The starting design is a nanobody modelled against a death-on-curing family toxin from a type II toxin-antitoxin system of Halobacteria.

Target sequence: MESVLQYVSEGFFGEVPETVHEKAVHLMRLLVADHPFVDGNKRTALRTVVVFYMLNGYLFDYGDEIRALLHRFATDEAAVDIQTAVIYFRACARRN

Starting nanobody: EVQLVESGGGLVQAGGSLRLSCVASGITIDDDLMAWYRQPPGNERDWVATIVFGYTAEADSVKGRFTVSRDNAKNTLYLQMNSLEPEDTATYYCWDDDADIWGQGTLVTVSS

Predicted complex (target, then binder):
């Protein structure tokens, strides 16, 4: 848990990610899409994203759409529009 | 059936302390994302505190005074409220993300 959170915070894919919201979407993608055989991956991914936002000073106040997004990452990752997901995350994240 | 039941509310003088409990049944809450919210009379429901795994966060208005915690052996979420102020008067609700359920609430009244 902490190791994955620190890795994402420092930069995903080698270069510095653009925003905290882009990092959070990539974190969710990593945890859901890369572990298709573990029950509860979607719940673990959501919990991890909430913790990631907490560590960055945000409350992640998501709505019902988050569960559809998690499902798409788990079943059809290539069809997920990452920019749309980032826009949704930004809209749900509130400075605490 | 899945239920959350809050308890521990009551009338307390300003400066006092209360500990709220939220006992879960029908689910195991071990690592769940759970939160406390409160609804002051005539106002919207406000976020108070969140716990997920071992991480916690509290709203700025209660930071340093309220502490959220969880006892997995008792399947219970707690809110320790210290240095209570009249502005803390509200019905306090427990929420669990996995089950997407709310408790029925427990009333806290802080008198000056």

Residues are numbered sequentially along each chain, not by an antibody scheme. The nanobody sits mainly against the target's helices. Its CDR2 covers a hydrophobic patch around the target's Val51, Met54 and Leu55, while aspartates in CDR1 and CDR3 meet the target's Arg43, Arg47 and Arg67. Framework Trp47 rests against the target's Leu59 and Asn96.

All structures and binding changes here are computed predictions, not experimental observations. Each mutant is built on, and compared with, the best design so far, called the incumbent. Substitutions are always in the nanobody.

## Leu33 to Phe

In CDR1, Leu33 leans on the target's Val50, so what happens if it becomes Phe? Predicted binding is essentially unchanged, and the starting design stays. The ring keeps Val50 and reaches the target's Tyr62, but the added contact brings no clear benefit.

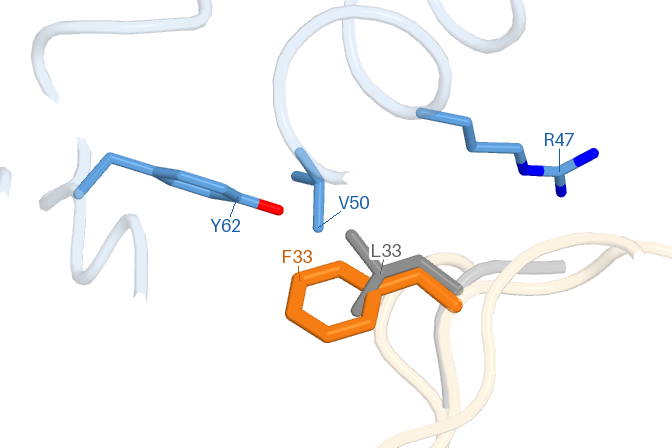
Leu33 to Phe, with the old side chain in gray, the new one in orange and the target's Arg47, Val50 and Tyr62 in blue. In every panel, a dashed line is a polar contact in that particular model; the discussion ignores those that don't recur across predictions.

## Phe53 to Tyr, Asp100 to Asn

CDR2's Phe53 touches the target's Met1 and Arg47, while CDR3's Asp100 has no steady partner. What do Tyr53 and Asn100 do together? The mutant is predicted to bind far better and becomes the incumbent.

Tyr53 stays against Arg47, and Asn100 hydrogen-bonds to the target's Arg67. The nanobody's Leu33 and Trp95 also settle against the target's Tyr62. A closer fit there may help, but neither substitution can take the credit alone.

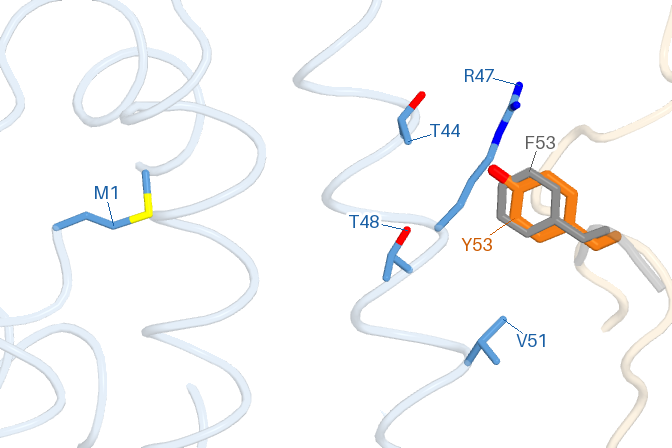
Phe53 to Tyr, near the target's Met1, Thr44, Arg47 and Val51.

## Tyr55 to Arg

Tyr55 in CDR2 lies across the target's Val51 and Leu55; how does Arg compare? Predicted affinity is lower. Arg keeps Val51 but loses Leu55, and a flexible, charged side chain probably covers this hydrophobic patch less well than a ring.

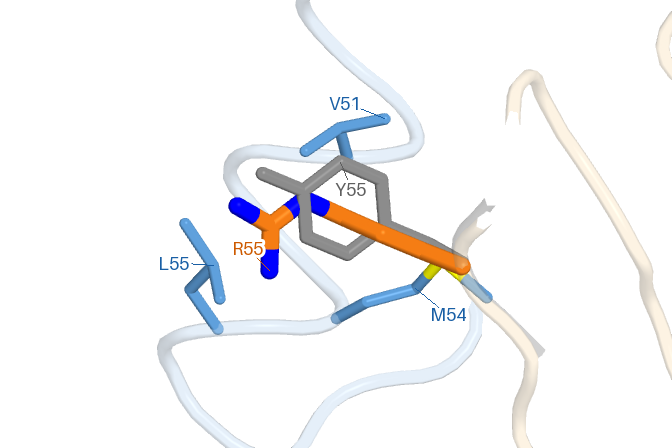
Tyr55 to Arg, beside the target's Val51, Met54 and Leu55.

## Trp95 to Phe

What if CDR3's Trp95, which rests on the target's Tyr62, becomes Phe? The mutant comes out behind in the prediction. The smaller ring finds no steady contact, probably for lack of reach. The nanobody's Leu33 also leaves Tyr62, and Asn100 loses its hydrogen bond.

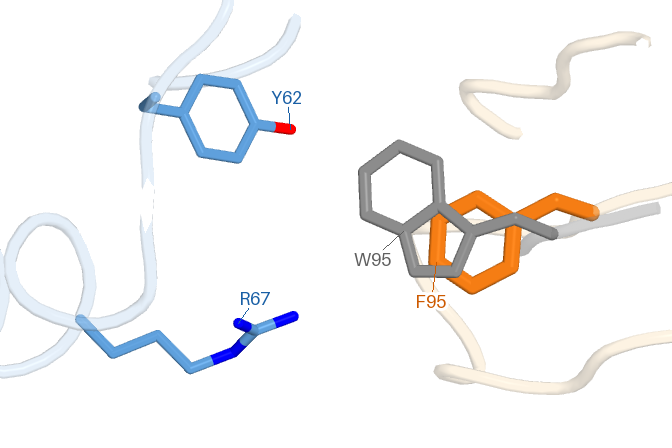
Trp95 to Phe, with the target's Tyr62 and Arg67.

## Tyr53 to Ala

Tyr53 lies against the target's Arg47, so what follows from trimming it to Ala? This is predicted to impair binding. Ala makes no steady contact, and the nanobody's Asp31 loses its backbone hydrogen bond to Arg47. The ring may help hold that arginine in place for other partners.

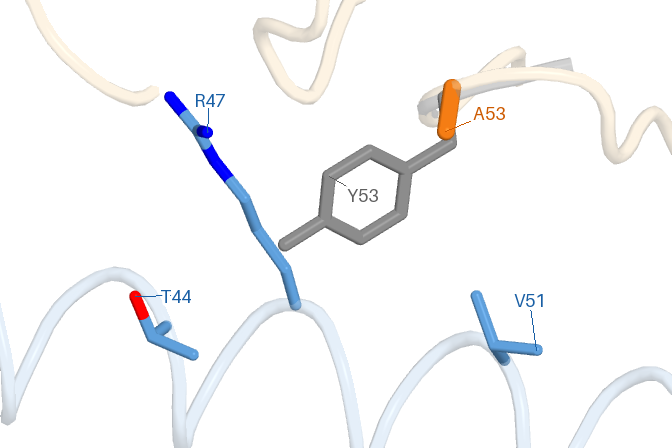
Tyr53 to Ala, near the target's Thr44, Arg47 and Val51.

## Tyr53 to Asn

How does polar Asn fare in place of Tyr53 against the target's Arg47? Predicted binding is reduced. Asn only grazes the target's Met1 and Arg47, suggesting that a small amide cannot replace a broad aromatic face here.

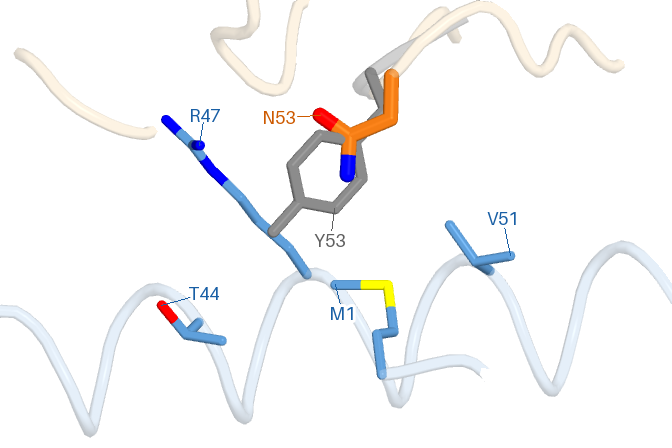
Tyr53 to Asn, with the target's Met1, Thr44, Arg47 and Val51.

## Asp97 to Gly

Asp97 in CDR3 touches and hydrogen-bonds to the target's Tyr62, and holds Arg67 through a salt bridge and a backbone hydrogen bond. What does Gly do here? Predicted binding is improved, and Gly97 is carried forward.

Of those contacts, only the backbone bond survives. Elsewhere, the nanobody's Tyr37 gains a hydrogen bond to the target's Asp61, while Asn100 loses its bond to Arg67. The contacts do not readily explain the gain, though glycine may let the loop sit with less strain.

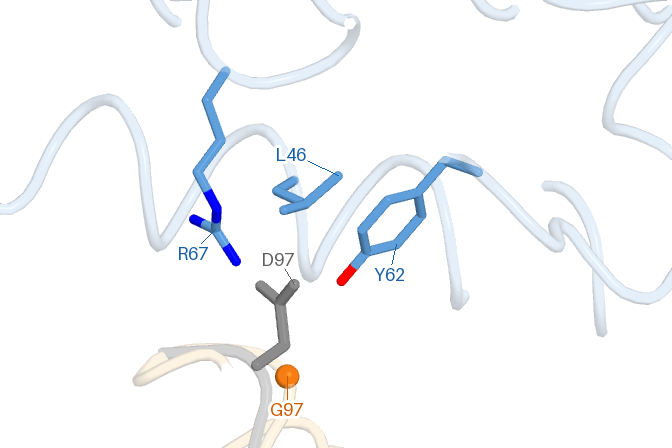
Asp97 to Gly, beside the target's Leu46, Tyr62 and Arg67.

## Leu33 to Ile

Leu33 now touches the target's Val50 and Tyr62; does its isomer Ile behave differently? Predicted affinity is higher, making this mutant the incumbent.

Ile keeps both partners and adds the target's Leu46 and Arg47. The nanobody's Gly97 and Asp98 gain backbone hydrogen bonds to the target's Tyr62 and Arg67, respectively, although the Tyr37 bond goes. Branching nearer the backbone seems to suit this hollow.

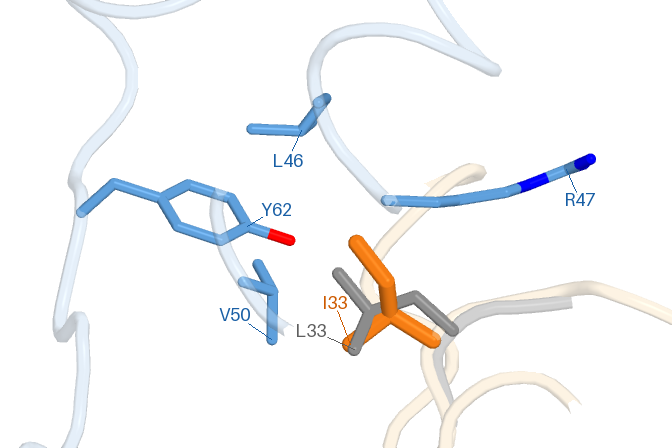
Leu33 to Ile, among the target's Leu46, Arg47, Val50 and Tyr62.

## Glu58 to Asp

Glu58 in CDR2 makes a backbone hydrogen bond to the target's Asn96, so does shortening it to Asp matter? The prediction is about level, and Glu stays. The bond persists, as expected if it does not depend on side-chain length.

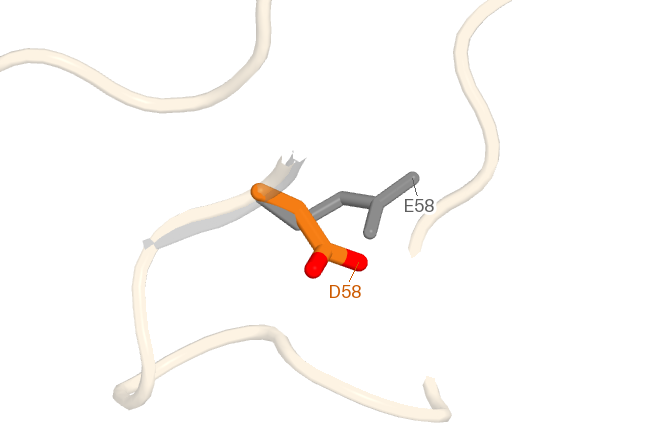
Glu58 to Asp, with no target residue close enough to be drawn.

## Val52 to Leu

CDR2's Val52 nestles against the target's Arg47, Val50 and Val51. What happens with Leu? The mutant is predicted to bind far worse. It cannot be placed reliably on the target, so its contacts are unknown. A plausible reading is that the site is too snug for a longer side chain.

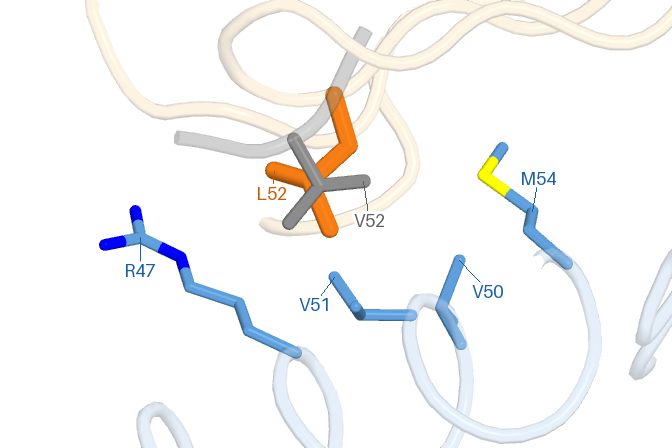
Val52 to Leu, with the target's Arg47, Val50, Val51 and Met54.

## Asp31 to Glu

In CDR1, Asp31 forms a backbone hydrogen bond with the target's Arg47; what does the longer Glu change? Predicted affinity barely moves, so Asp stays. Glu keeps the bond and adds a salt bridge to Arg47. That may be worth little because the nanobody's Asp32 and Asp98 already pair with this arginine.

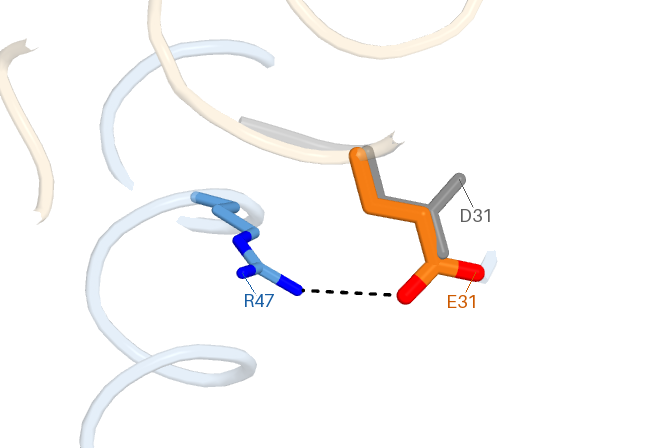
Asp31 to Glu, next to the target's Arg47.

## Asp31 to Glu, Ile33 to Phe

Asp31 bonds to the target's Arg47, and Ile33 sits among Leu46, Arg47, Val50 and Tyr62. How do Glu31 and Phe33 fare as a pair? They come out far behind in the prediction.

Glu again adds its salt bridge, but Phe touches only Val50 and Tyr62, and the nanobody's Thr50 and Ala57 come away from the target's Met54. Since Glu31 alone was neutral, Phe is the likelier cause. It matched Leu earlier, but seems unable to fill the hollow as Ile does.

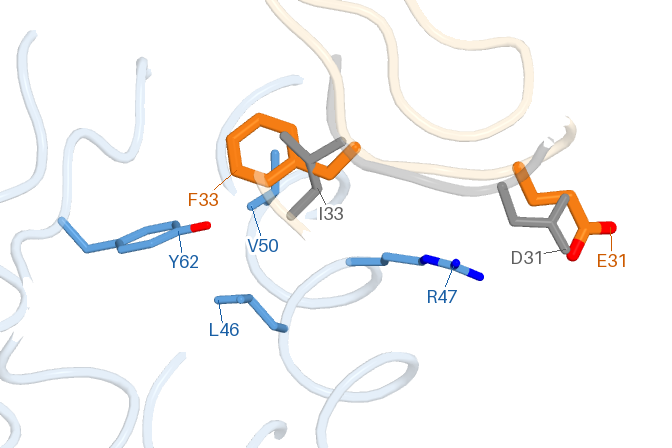
Ile33 to Phe and Asp31 to Glu, with the target's Leu46, Arg47, Val50 and Tyr62.

## Ile33 to Leu, Asp98 to Val

Ile33 fills the hollow by the target's Val50, while CDR3's Asp98 forms salt bridges with Arg43 and Arg47. What comes of Leu33 with Val98? Predicted binding is sharply reduced.

Leu gives up Leu46 and Arg47. Val touches Arg43 and keeps the backbone bond to the target's Arg67, but cannot form salt bridges. Both losses may contribute, in unknown shares.

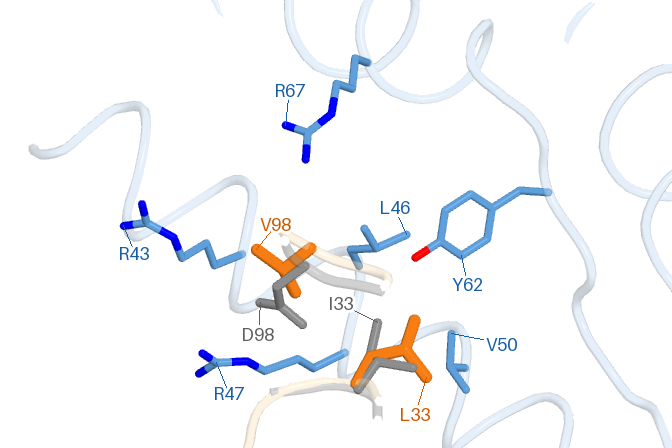
Asp98 to Val and Ile33 to Leu, with the target's Arg43, Leu46, Arg47, Val50, Tyr62 and Arg67.

## Asp98 to Thr

What if only Asp98 changes, with Thr facing the target's Arg43 and Arg47? The mutant is predicted to bind worse. Thr touches Arg43 and retains the backbone bond to Arg67, but the salt bridges vanish. This basic patch apparently favors a negative charge over a neutral hydroxyl.

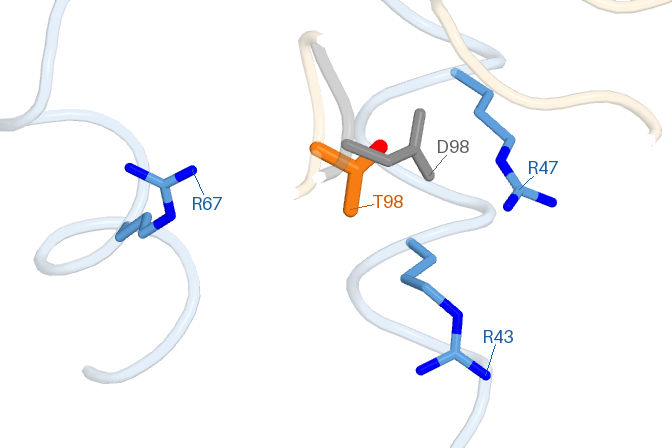
Asp98 to Thr, facing the target's Arg43, Arg47 and Arg67.

## Thr50 to Val

CDR2's Thr50 touches the target's Met54; how does the similarly shaped Val compare? Predicted binding holds roughly steady, and Thr stays. Val adds the target's Leu59, and new polar contacts appear elsewhere, but the nanobody's Ala57 leaves Met54. The gains and loss may cancel.

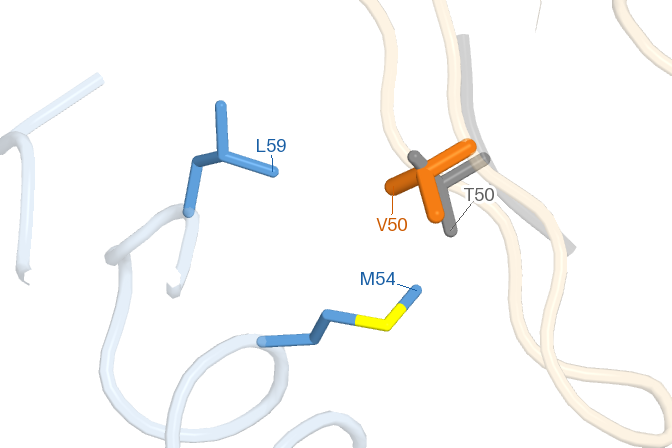
Thr50 to Val, beside the target's Met54 and Leu59.

## Trp95 to Leu

With Trp95 still on the target's Tyr62, what does aliphatic Leu offer? It is predicted to impair binding. Like Phe, it makes no steady contact, which suggests that the size of tryptophan matters more than hydrophobicity alone.

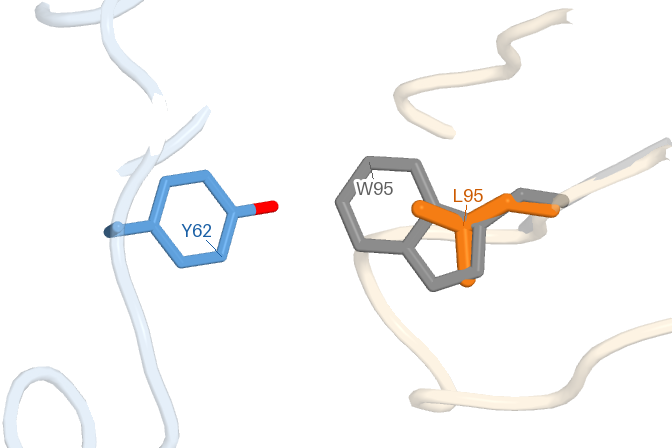
Trp95 to Leu, near the target's Tyr62.

## Tyr55 to Phe

Tyr55 covers the target's Val51 and Leu55 and now also hydrogen-bonds to Glu2. What if it becomes Phe? Predicted affinity is much the same, so Tyr remains. Phe loses the hydrogen bond but keeps both hydrophobic partners, implying that the ring does most of the work.

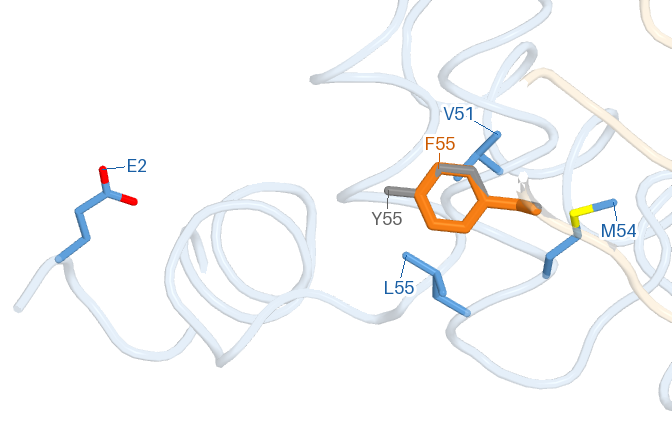
Tyr55 to Phe, with the target's Glu2, Val51, Met54 and Leu55.

## Tyr55 to Pro, Gly97 to Asn

Tyr55 lies over the target's Val51 and Leu55, and Gly97 makes backbone hydrogen bonds to Tyr62 and Arg67. What do Pro55 and Asn97 do together? Predicted binding is far worse, and no dependable bound arrangement emerges. Pro removes the ring and constrains CDR2, while Asn may crowd CDR3; either or both could be responsible.

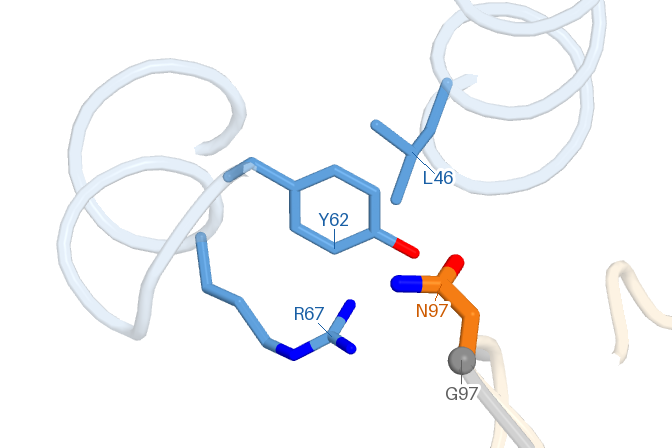
Gly97 to Asn, laid onto the incumbent's pose near the target's Leu46, Tyr62 and Arg67.

## Glu58 to Tyr, Asn100 to Asp

Glu58 has its backbone bond to the target's Asn96, and Asn100 now hydrogen-bonds to the target's Asp64. How do Tyr58 and Asp100 compare? The mutant comes out about even in the prediction, and the incumbent stands. Tyr only brushes Asn96, and Asp100 sits near the like charge of Asp64. Both changes look unfavorable, so the contacts leave this result unexplained.

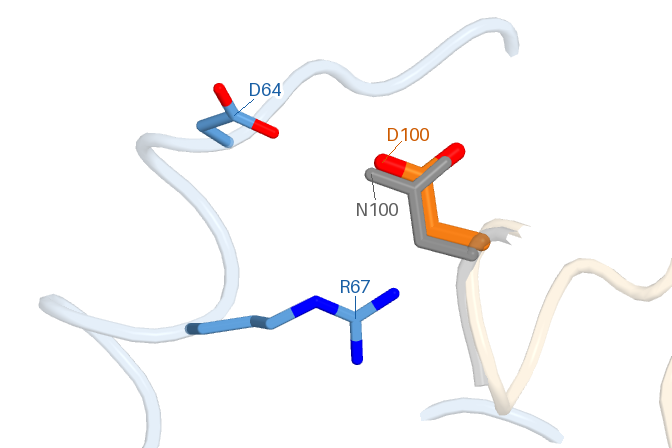
Asn100 to Asp, near the target's Asp64 and Arg67.

## The final design

The best design carries Leu33 to Ile, Phe53 to Tyr, Asp97 to Gly and Asp100 to Asn. It is predicted to bind far better than the start, with a confidently modelled interface.

Final nanobody: EVQLVESGGGLVQAGGSLRLSCVASGITIDDDIMAWYRQPPGNERDWVATIVYGYTAEADSVKGRFTVSRDNAKNTLYLQMNSLEPEDTATYYCWDGDANIWGQGTLVTVSS

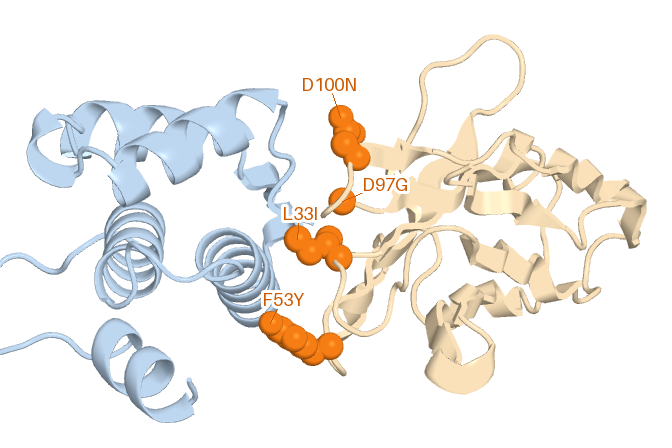
The final complex, with the target in pale blue, the nanobody in pale orange and the side chains that differ from the start as orange spheres.

## What the target wants

The predictions favor closely fitted hydrophobic side chains around the target's Val50: Ile at nanobody position 33 and Val at 52. They favor aromatic rings nearby, with Tyr53 against the target's Arg47, Tyr or Phe at 55 over Val51 and Leu55, and Trp95 reaching Tyr62.

In CDR3, they favor Asp98 facing the target's Arg43 and Arg47, and Gly at 97, where backbone hydrogen bonds make the contact. Asn100 is retained, though its own contribution is unproven. Nanobody positions 31, 50 and 58 tolerate conservative changes.

The substitutions to avoid, according to the predictions, are Leu or Phe in place of Ile33, Leu at 52, smaller residues at 53 or 95, Arg at 55 and loss of the charge at 98. Shape seems to count for more than adding contacts, since an extra salt bridge to the already well-paired Arg47 brings no predicted gain.